Interviewer: The target is a YlxR domain-containing protein from Cyanobacteriota: MQPNCRRCISCRTAGPKVAFWRVVRVYPSQAIQLDEGMGRSAYLCRTSDCLQAAQKKNRLQRSLRSPVPPGIYDVLWERLHTQAALAANLPNALSNEDTTR

The starting antibody Fv, numbered sequentially along each chain, is: VH: EVQLVQSGAEVKKPGESLKISCKGSGYTSTDYFIGWVRQMPGKGLEWMGDIRTGNGDTTYSEKFKVQVTISADKSISTAYLQWSSLKASDTAMYYCARADKDDDDELFGLIAYWGQGTLVTVSS VL: DIVMTQTPLSLSVTPGQPASISCRSSQSLVEVDGIYFLHWYLQKPGQSPQLLIYKASNRASGVPDRFSGSGSGTDFTLKISRVEAEDVGVYYCSQDQRLPITFGQGTKVEIK

Here is the predicted structure of the unmutated complex.
Amino acid sequence: MQPNCRRCISCRTAGPKVAFWRVVRVYPSQAIQLDEGMGRSAYLCRTSDCLQAAQKKNRLQRSLRSPVPPGIYDVLWERLHTQAALAANLPNALSNEDTTR
Amino acid sequence: EVQLVQSGAEVKKPGESLKISCKGSGYTSTDYFIGWVRQMPGKGLEWMGDIRTGNGDTTYSEKFKVQVTISADKSISTAYLQWSSLKASDTAMYYCARADKDDDDELFGLIAYWGQGTLVTVSS
Amino acid sequence: DIVMTQTPLSLSVTPGQPASISCRSSQSLVEVDGIYFLHWYLQKPGQSPQLLIYKASNRASGVPDRFSGSGSGTDFTLKISRVEAEDVGVYYCSQDQRLPITFGQGTKVEIK
């Protein structure tokens, strides 16, 4: 694979690496973390459809060949809620999609 | 040495079921895509869908989503394309194809290896 | 869906002469570091398709250097510098930048 090109593990859309979230199984500790680290990686589009599909089908676990802590998904869902809140910035609107813990 | 060997030609009547197979050999990876491509007589190539053998996940072209089932048995390196009720318009050549995976964690989806094809003829 | 359109649909070529096949996509294909997810296949008479050119310009293993690919955005070209008898068949372009994977209609190349 070229240095800057990746595919989403859910929808298989190809794009620049920066367009995706990165989930890493770090070498040598084998810890699963987001964004940074050296090791086996999986990439996801920053959309609820792709995250939901990955979660339902255990695509991160299968791609990384390691169990993925539920906290990883919790962080990614929180990122999506933050994105939705910023996009829905209307003066008189209250959004039920505001950040959740 | 990568090879995809498909099951033999089929002659069927409308309404009958059919399951055709694609057996792979000559590779060690267990996580790749096997796709199915239709070629109607005298026509071009149409991607029908595929299966990711490492996790069993299927993806279909919307045109074929209701019409066929794609499955695999990774213990024997075999993928399947299945109809529950054939129509005369299903008469075609069906290819299986393996999409190459690069050595990184991304799947490229590049179709590089093709089976020999299975001719399915559906007529009354 | 990304529609791939080939021209011409049929091409009759004197041996040793060049040939050129055009492939146009209905949407601009994404470029990452000069890479387009656009591929060319050859289906010789009575055979399965075989990969000829991948990522717009890279020859597959065993493909002679008389074959070359180029293009960007929506316009891609396959060129054969000197057509030989073994080059007859139907040429397809294909994109896998996004699903569904789609193919052009095919260009039948014959020897005159």

Designer: All structures and binding outcomes here are computed from modelled interfaces, not measured.

Interviewer: Take heavy-chain D50Y+R52W with light-chain L99F. Asp50 forms a salt bridge with target Arg12, Leu99 rests against that arginine, and Arg52 has no steady partner.

Designer: This variant is predicted to bind worse, so the start remains the incumbent. No reliable pose emerges, though losing the salt bridge may contribute.

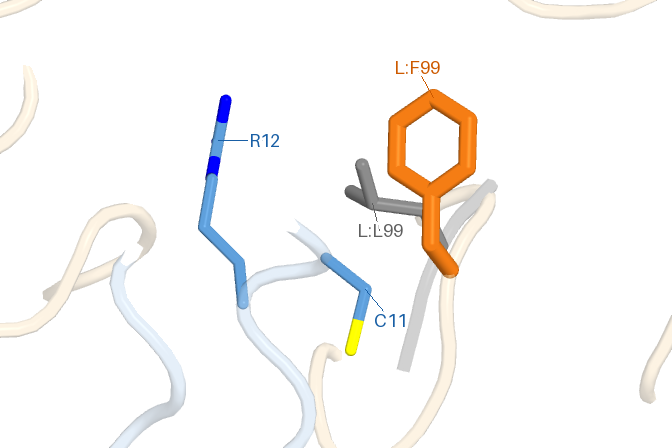
Light-chain L99F overlaid on the earlier pose near target Cys11 and Arg12, with the old side chain gray, the new orange and target residues blue. Here and below, any dashes link polar atoms that lie close in one sampled model; a bond that most other predictions lack is treated as absent in the text.

Interviewer: What about heavy-chain R52L+E106W? Only Glu106 reaches the target, grazing its Arg7.

Designer: The modelled interaction gets stronger, and both mutations carry forward. Leu52 lacks a steady contact and Trp106 still just grazes Arg7, so the contacts don't explain the gain.

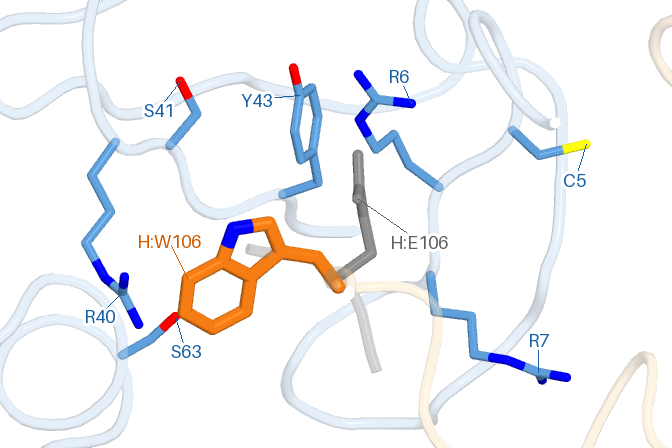
Heavy-chain E106W near target Arg7, Arg40 and Ser63.

Interviewer: And heavy-chain D50Q+F108Y? Asp50 pairs with target Arg12, while Phe108's backbone hydrogen-bonds to target Arg7.

Designer: Predicted binding is far worse, with no dependable pose. Glutamine is polar but neutral, so the charge facing Arg12 may matter.

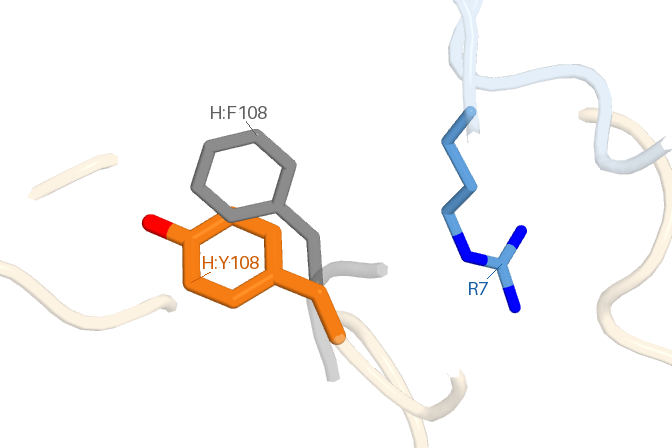
Heavy-chain F108Y overlaid on the earlier pose beside target Arg7.

Interviewer: Heavy-chain F33L+D57E changes a ring lying against target Arg12 and an aspartate bridging target Lys57, Arg59 and Arg62. What happens?

Designer: The modelled interaction gets weaker, and the pose is uncertain. The charge is preserved, which points toward the lost ring or glutamate's extra length.

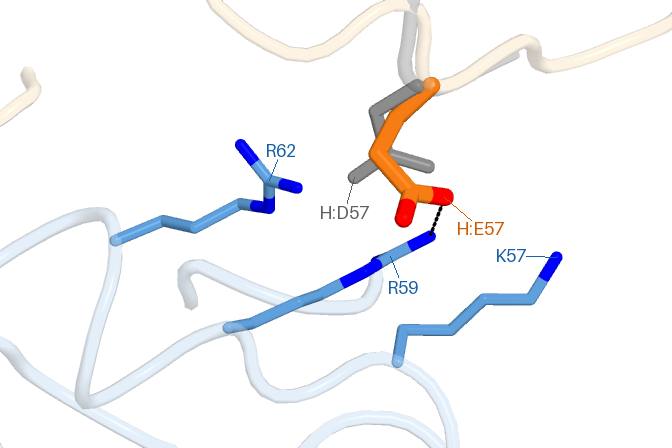
Heavy-chain D57E with target Lys57, Arg59 and Arg62.

Interviewer: How does light-chain D33S+D96R fare? Asp33 touches target Asn4, and Asp96 holds target Arg7 through a salt bridge and a backbone hydrogen bond.

Designer: It is predicted to bind far worse and finds no convincing placement. Repulsion between the new arginine and Arg7 is a plausible cause.

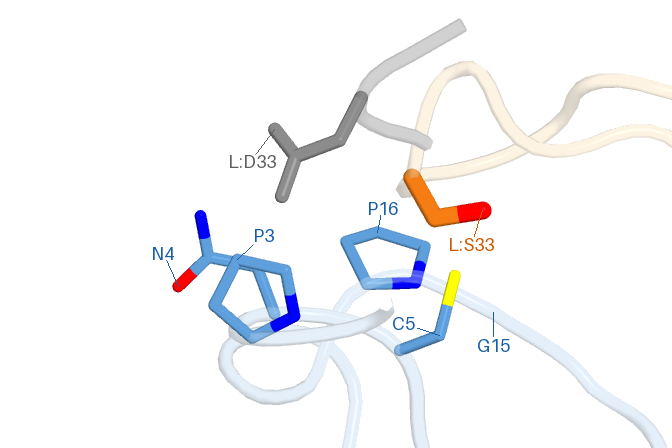
Light-chain D33S overlaid on the earlier pose near target Asn4 and Pro16.

Interviewer: Consider heavy-chain F33E+N55D with light-chain R98K. The old residues lie against target Arg12, Arg62 and Thr13, respectively.

Designer: The modelled interaction gets much weaker. Without a trustworthy pose the cause is unclear, but an acid may be a poor substitute for Phe33's flat surface.

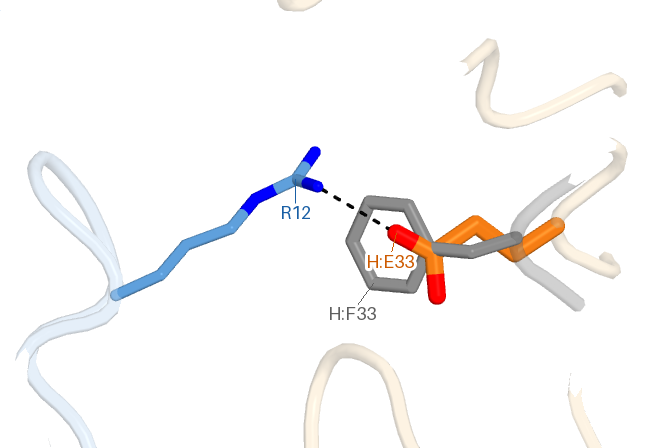
Heavy-chain F33E beside target Arg12.

Interviewer: And heavy-chain D50K with light-chain V30A? Asp50 bridges to target Arg12, while Val30 brushes target Pro16.

Designer: This is predicted to bind far worse, again without a settled pose. Lysine probably repels Arg12. All three Asp50 replacements lose ground, although each comes with other mutations.

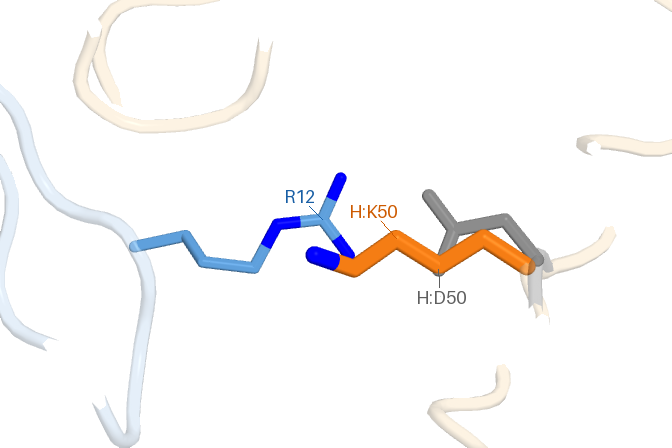
Heavy-chain D50K overlaid on the earlier pose beside target Arg12.

Interviewer: What of heavy-chain N55D+G109N? Asn55 leans on target Arg62, and Gly109 makes no lasting contact.

Designer: The modelled interaction gets much stronger, making this the incumbent. Asp55 adds a salt bridge to Arg62, on a target helix. Asn109 nestles against target Arg7 and Arg12, hydrogen-bonding to the latter's side chain and backbone. Heavy-chain Leu52 now meets Arg62, while heavy-chain Phe108 loses its bond to Arg7. The new polar contacts likely help, but neither mutation is tested alone.

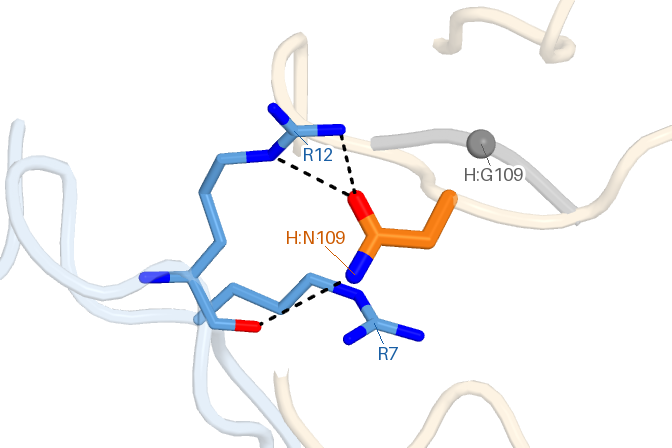
Heavy-chain G109N with target Arg7 and Arg12.

Interviewer: Next is heavy-chain F33Y+L107I. Phe33 sits against target Arg12, and Leu107 skims target Arg7.

Designer: Predicted binding is about the same, so the incumbent stays. Tyr33 keeps the packing, and Ile107's backbone bonds to Arg7. Either aromatic ring seems acceptable at position 33.

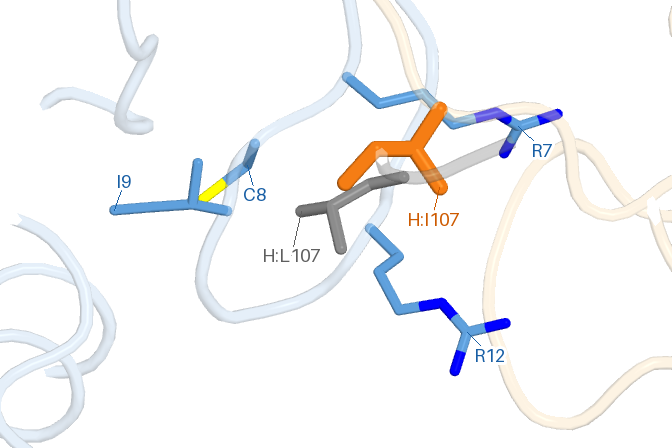
Heavy-chain L107I near target Arg7, Cys8, Ile9 and Arg12.

Interviewer: And heavy-chain D102Y with light-chain F37W? Asp102 has no regular partner, whereas Phe37 covers target Cys5, Arg7 and Ala14.

Designer: The modelled interaction is essentially unchanged, and neither mutation is kept. Tyr102 reaches target Arg62 and heavy-chain Trp106 meets target Pro3, but Trp37 loses Arg7. Gains and losses may cancel.

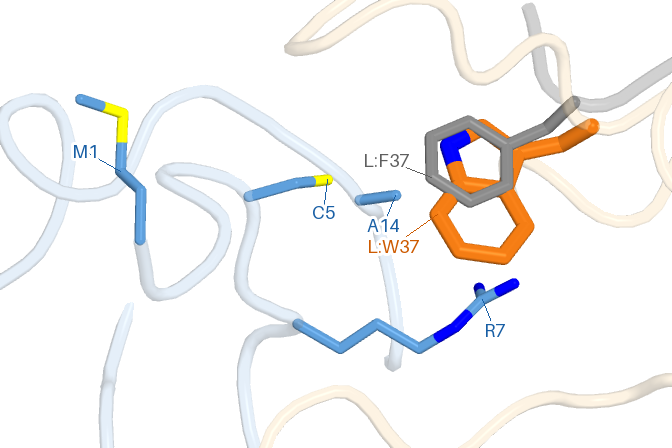
Light-chain F37W with target Cys5, Arg7 and Ala14.

Interviewer: Heavy-chain F33L with light-chain L99V shrinks two residues that press against target Arg12. With what result?

Designer: It is predicted to bind worse. Val99 keeps Arg12 and adds a backbone bond to target Cys11, but Leu33 hardly reaches Arg12. Heavy-chain Asn109 loses its bond to that arginine's backbone, and heavy-chain Asp57 its bridge to target Lys57. Looser packing around Arg12 may be responsible.

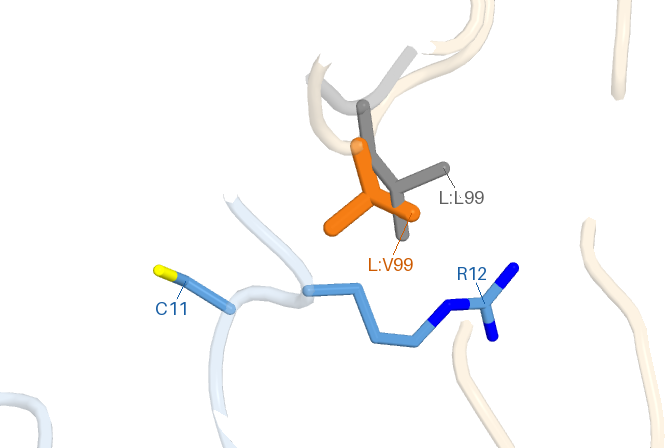
Light-chain L99V beside target Cys11 and Arg12.

Interviewer: What about heavy-chain D55Y+F108P with light-chain V32M? Asp55 pairs with target Arg62, Phe108 grazes target Arg7, and Val32 contacts target Asn4, Cys5, Gly15 and Pro16.

Designer: The modelled interaction gets weaker. Tyr55 touches Arg62 without a salt bridge, Pro108 brushes target Arg12, and Met32 misses Asn4. Heavy-chain Asn109 again loses its bond to Arg12's backbone. The missing charge pair is one likely cost.

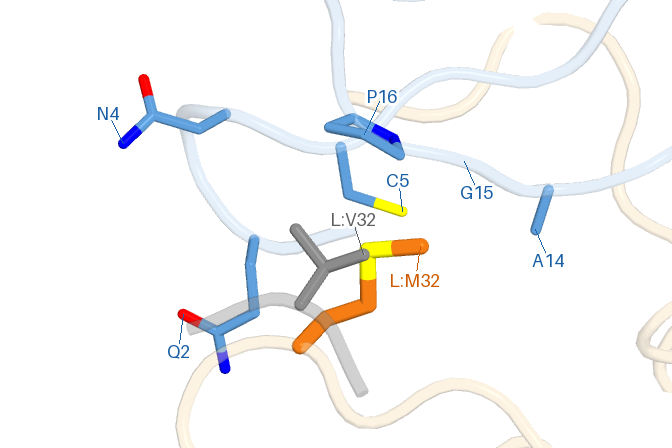
Light-chain V32M near target Asn4, Cys5, Gly15 and Pro16.

Interviewer: And heavy-chain F33L+D104F with light-chain R98Y? Phe33 rests on target Arg12, Asp104 skims target Arg6, and Arg98 meets target Thr13.

Designer: Predicted binding is far worse. Phe104 finds target Gln2 and Tyr98 retains Thr13, but Leu33 scarcely touches Arg12. Every variant containing F33L falls behind, suggesting the ring matters, though these contacts don't explain the larger drop here.

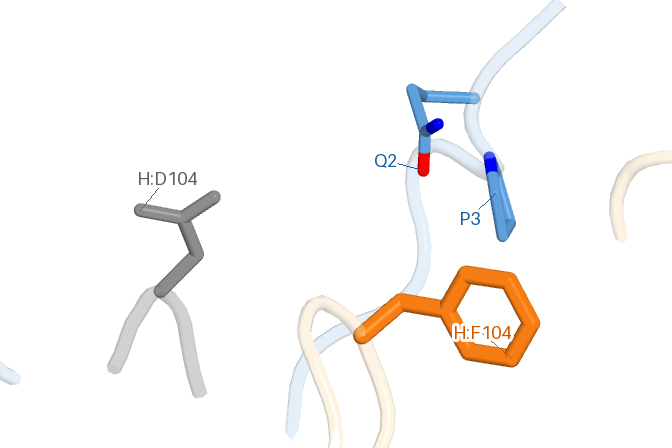
Heavy-chain D104F near target Gln2 and Pro3, with the old binder overlaid on the new pose.

Interviewer: Take heavy-chain W106N+F108T with light-chain Q97N. Trp106 lightly touches target Arg40 and Ser63, Phe108 grazes target Arg7, and Gln97 bonds backbone to backbone with target Ala14.

Designer: This variant is predicted to bind better and becomes the incumbent. Asn106 hydrogen-bonds to Arg40, Thr108 still grazes Arg7, and Asn97 keeps Ala14 while its backbone gains a bond to Arg7. The backbones of heavy-chain Asp104 and Asp105 bond to target Arg40 and Arg65, respectively. Some packing on Arg7 is lost, but smaller polar residues may let the heavy-chain CDR3 loop settle against the other arginines.

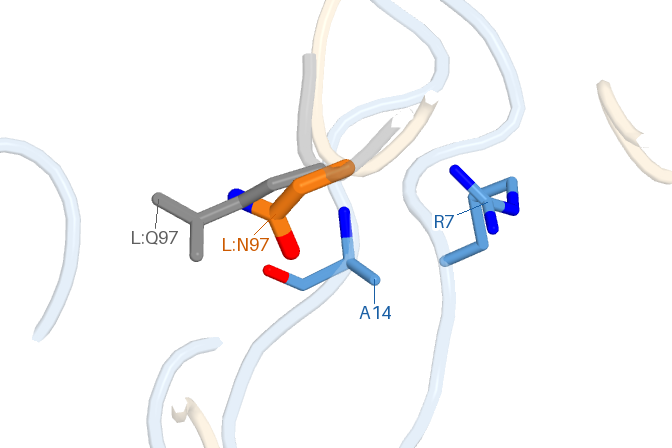
Light-chain Q97N with target Arg7 and Ala14.

Interviewer: And light-chain D96S+L99F? Asp96's backbone bonds to target Arg7, and Leu99 lies against target Arg12.

Designer: The modelled interaction gets much weaker. Both contacts persist, while heavy-chain contacts shift: Thr59 gains a bond to Arg12, but Leu52 and Asp57 lose packing against target Arg62 and Lys57. That doesn't clearly explain the drop, though lost negative charge or added bulk may contribute.

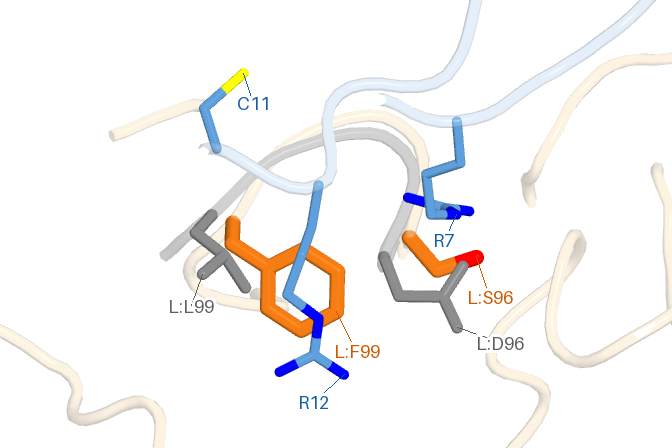
Light-chain D96S+L99F with target Arg7, Cys11 and Arg12.

Interviewer: Which design comes out best overall?

Designer: The one carrying heavy-chain R52L+N55D+E106N+F108T+G109N and light-chain Q97N, predicted to bind far better than the start: VH: EVQLVQSGAEVKKPGESLKISCKGSGYTSTDYFIGWVRQMPGKGLEWMGDILTGDGDTTYSEKFKVQVTISADKSISTAYLQWSSLKASDTAMYYCARADKDDDDNLTNLIAYWGQGTLVTVSS VL: DIVMTQTPLSLSVTPGQPASISCRSSQSLVEVDGIYFLHWYLQKPGQSPQLLIYKASNRASGVPDRFSGSGSGTDFTLKISRVEAEDVGVYYCSQDNRLPITFGQGTKVEIK

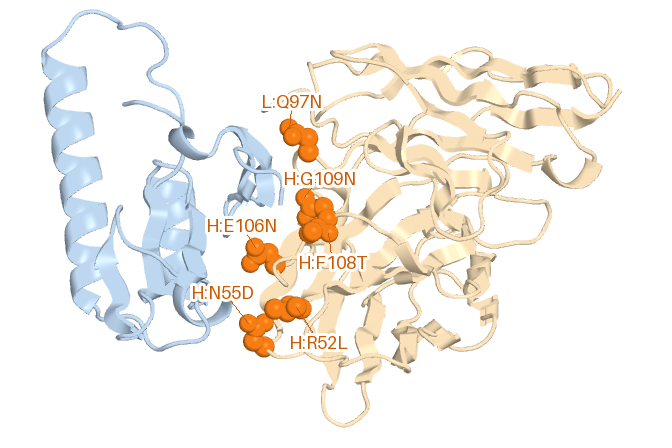
The final complex, with the target pale blue, the binder pale orange and side chains differing from the start as orange spheres.

Interviewer: So what does this target want from a binder?

Designer: The predictions favor acids and hydrogen-bond partners for its arginines, although grouped mutations make each preference an inference. Target Arg12 appears central, held by heavy-chain Asp50, Asn109 and an aromatic ring at 33, plus light-chain Leu99. The target's helical Lys57, Arg59 and Arg62 suit aspartates at heavy-chain 55 and 57, while its Arg40 and Arg65 suit a polar, acidic heavy-chain CDR3.

On the light chain, the models favor Asp96 and Asn97 near target Arg7, with hydrophobic Val32 and an aromatic at 37 against target Cys5. They disfavor neutralizing or reversing the interface acids, removing the ring at heavy-chain 33, and resizing light-chain Leu99.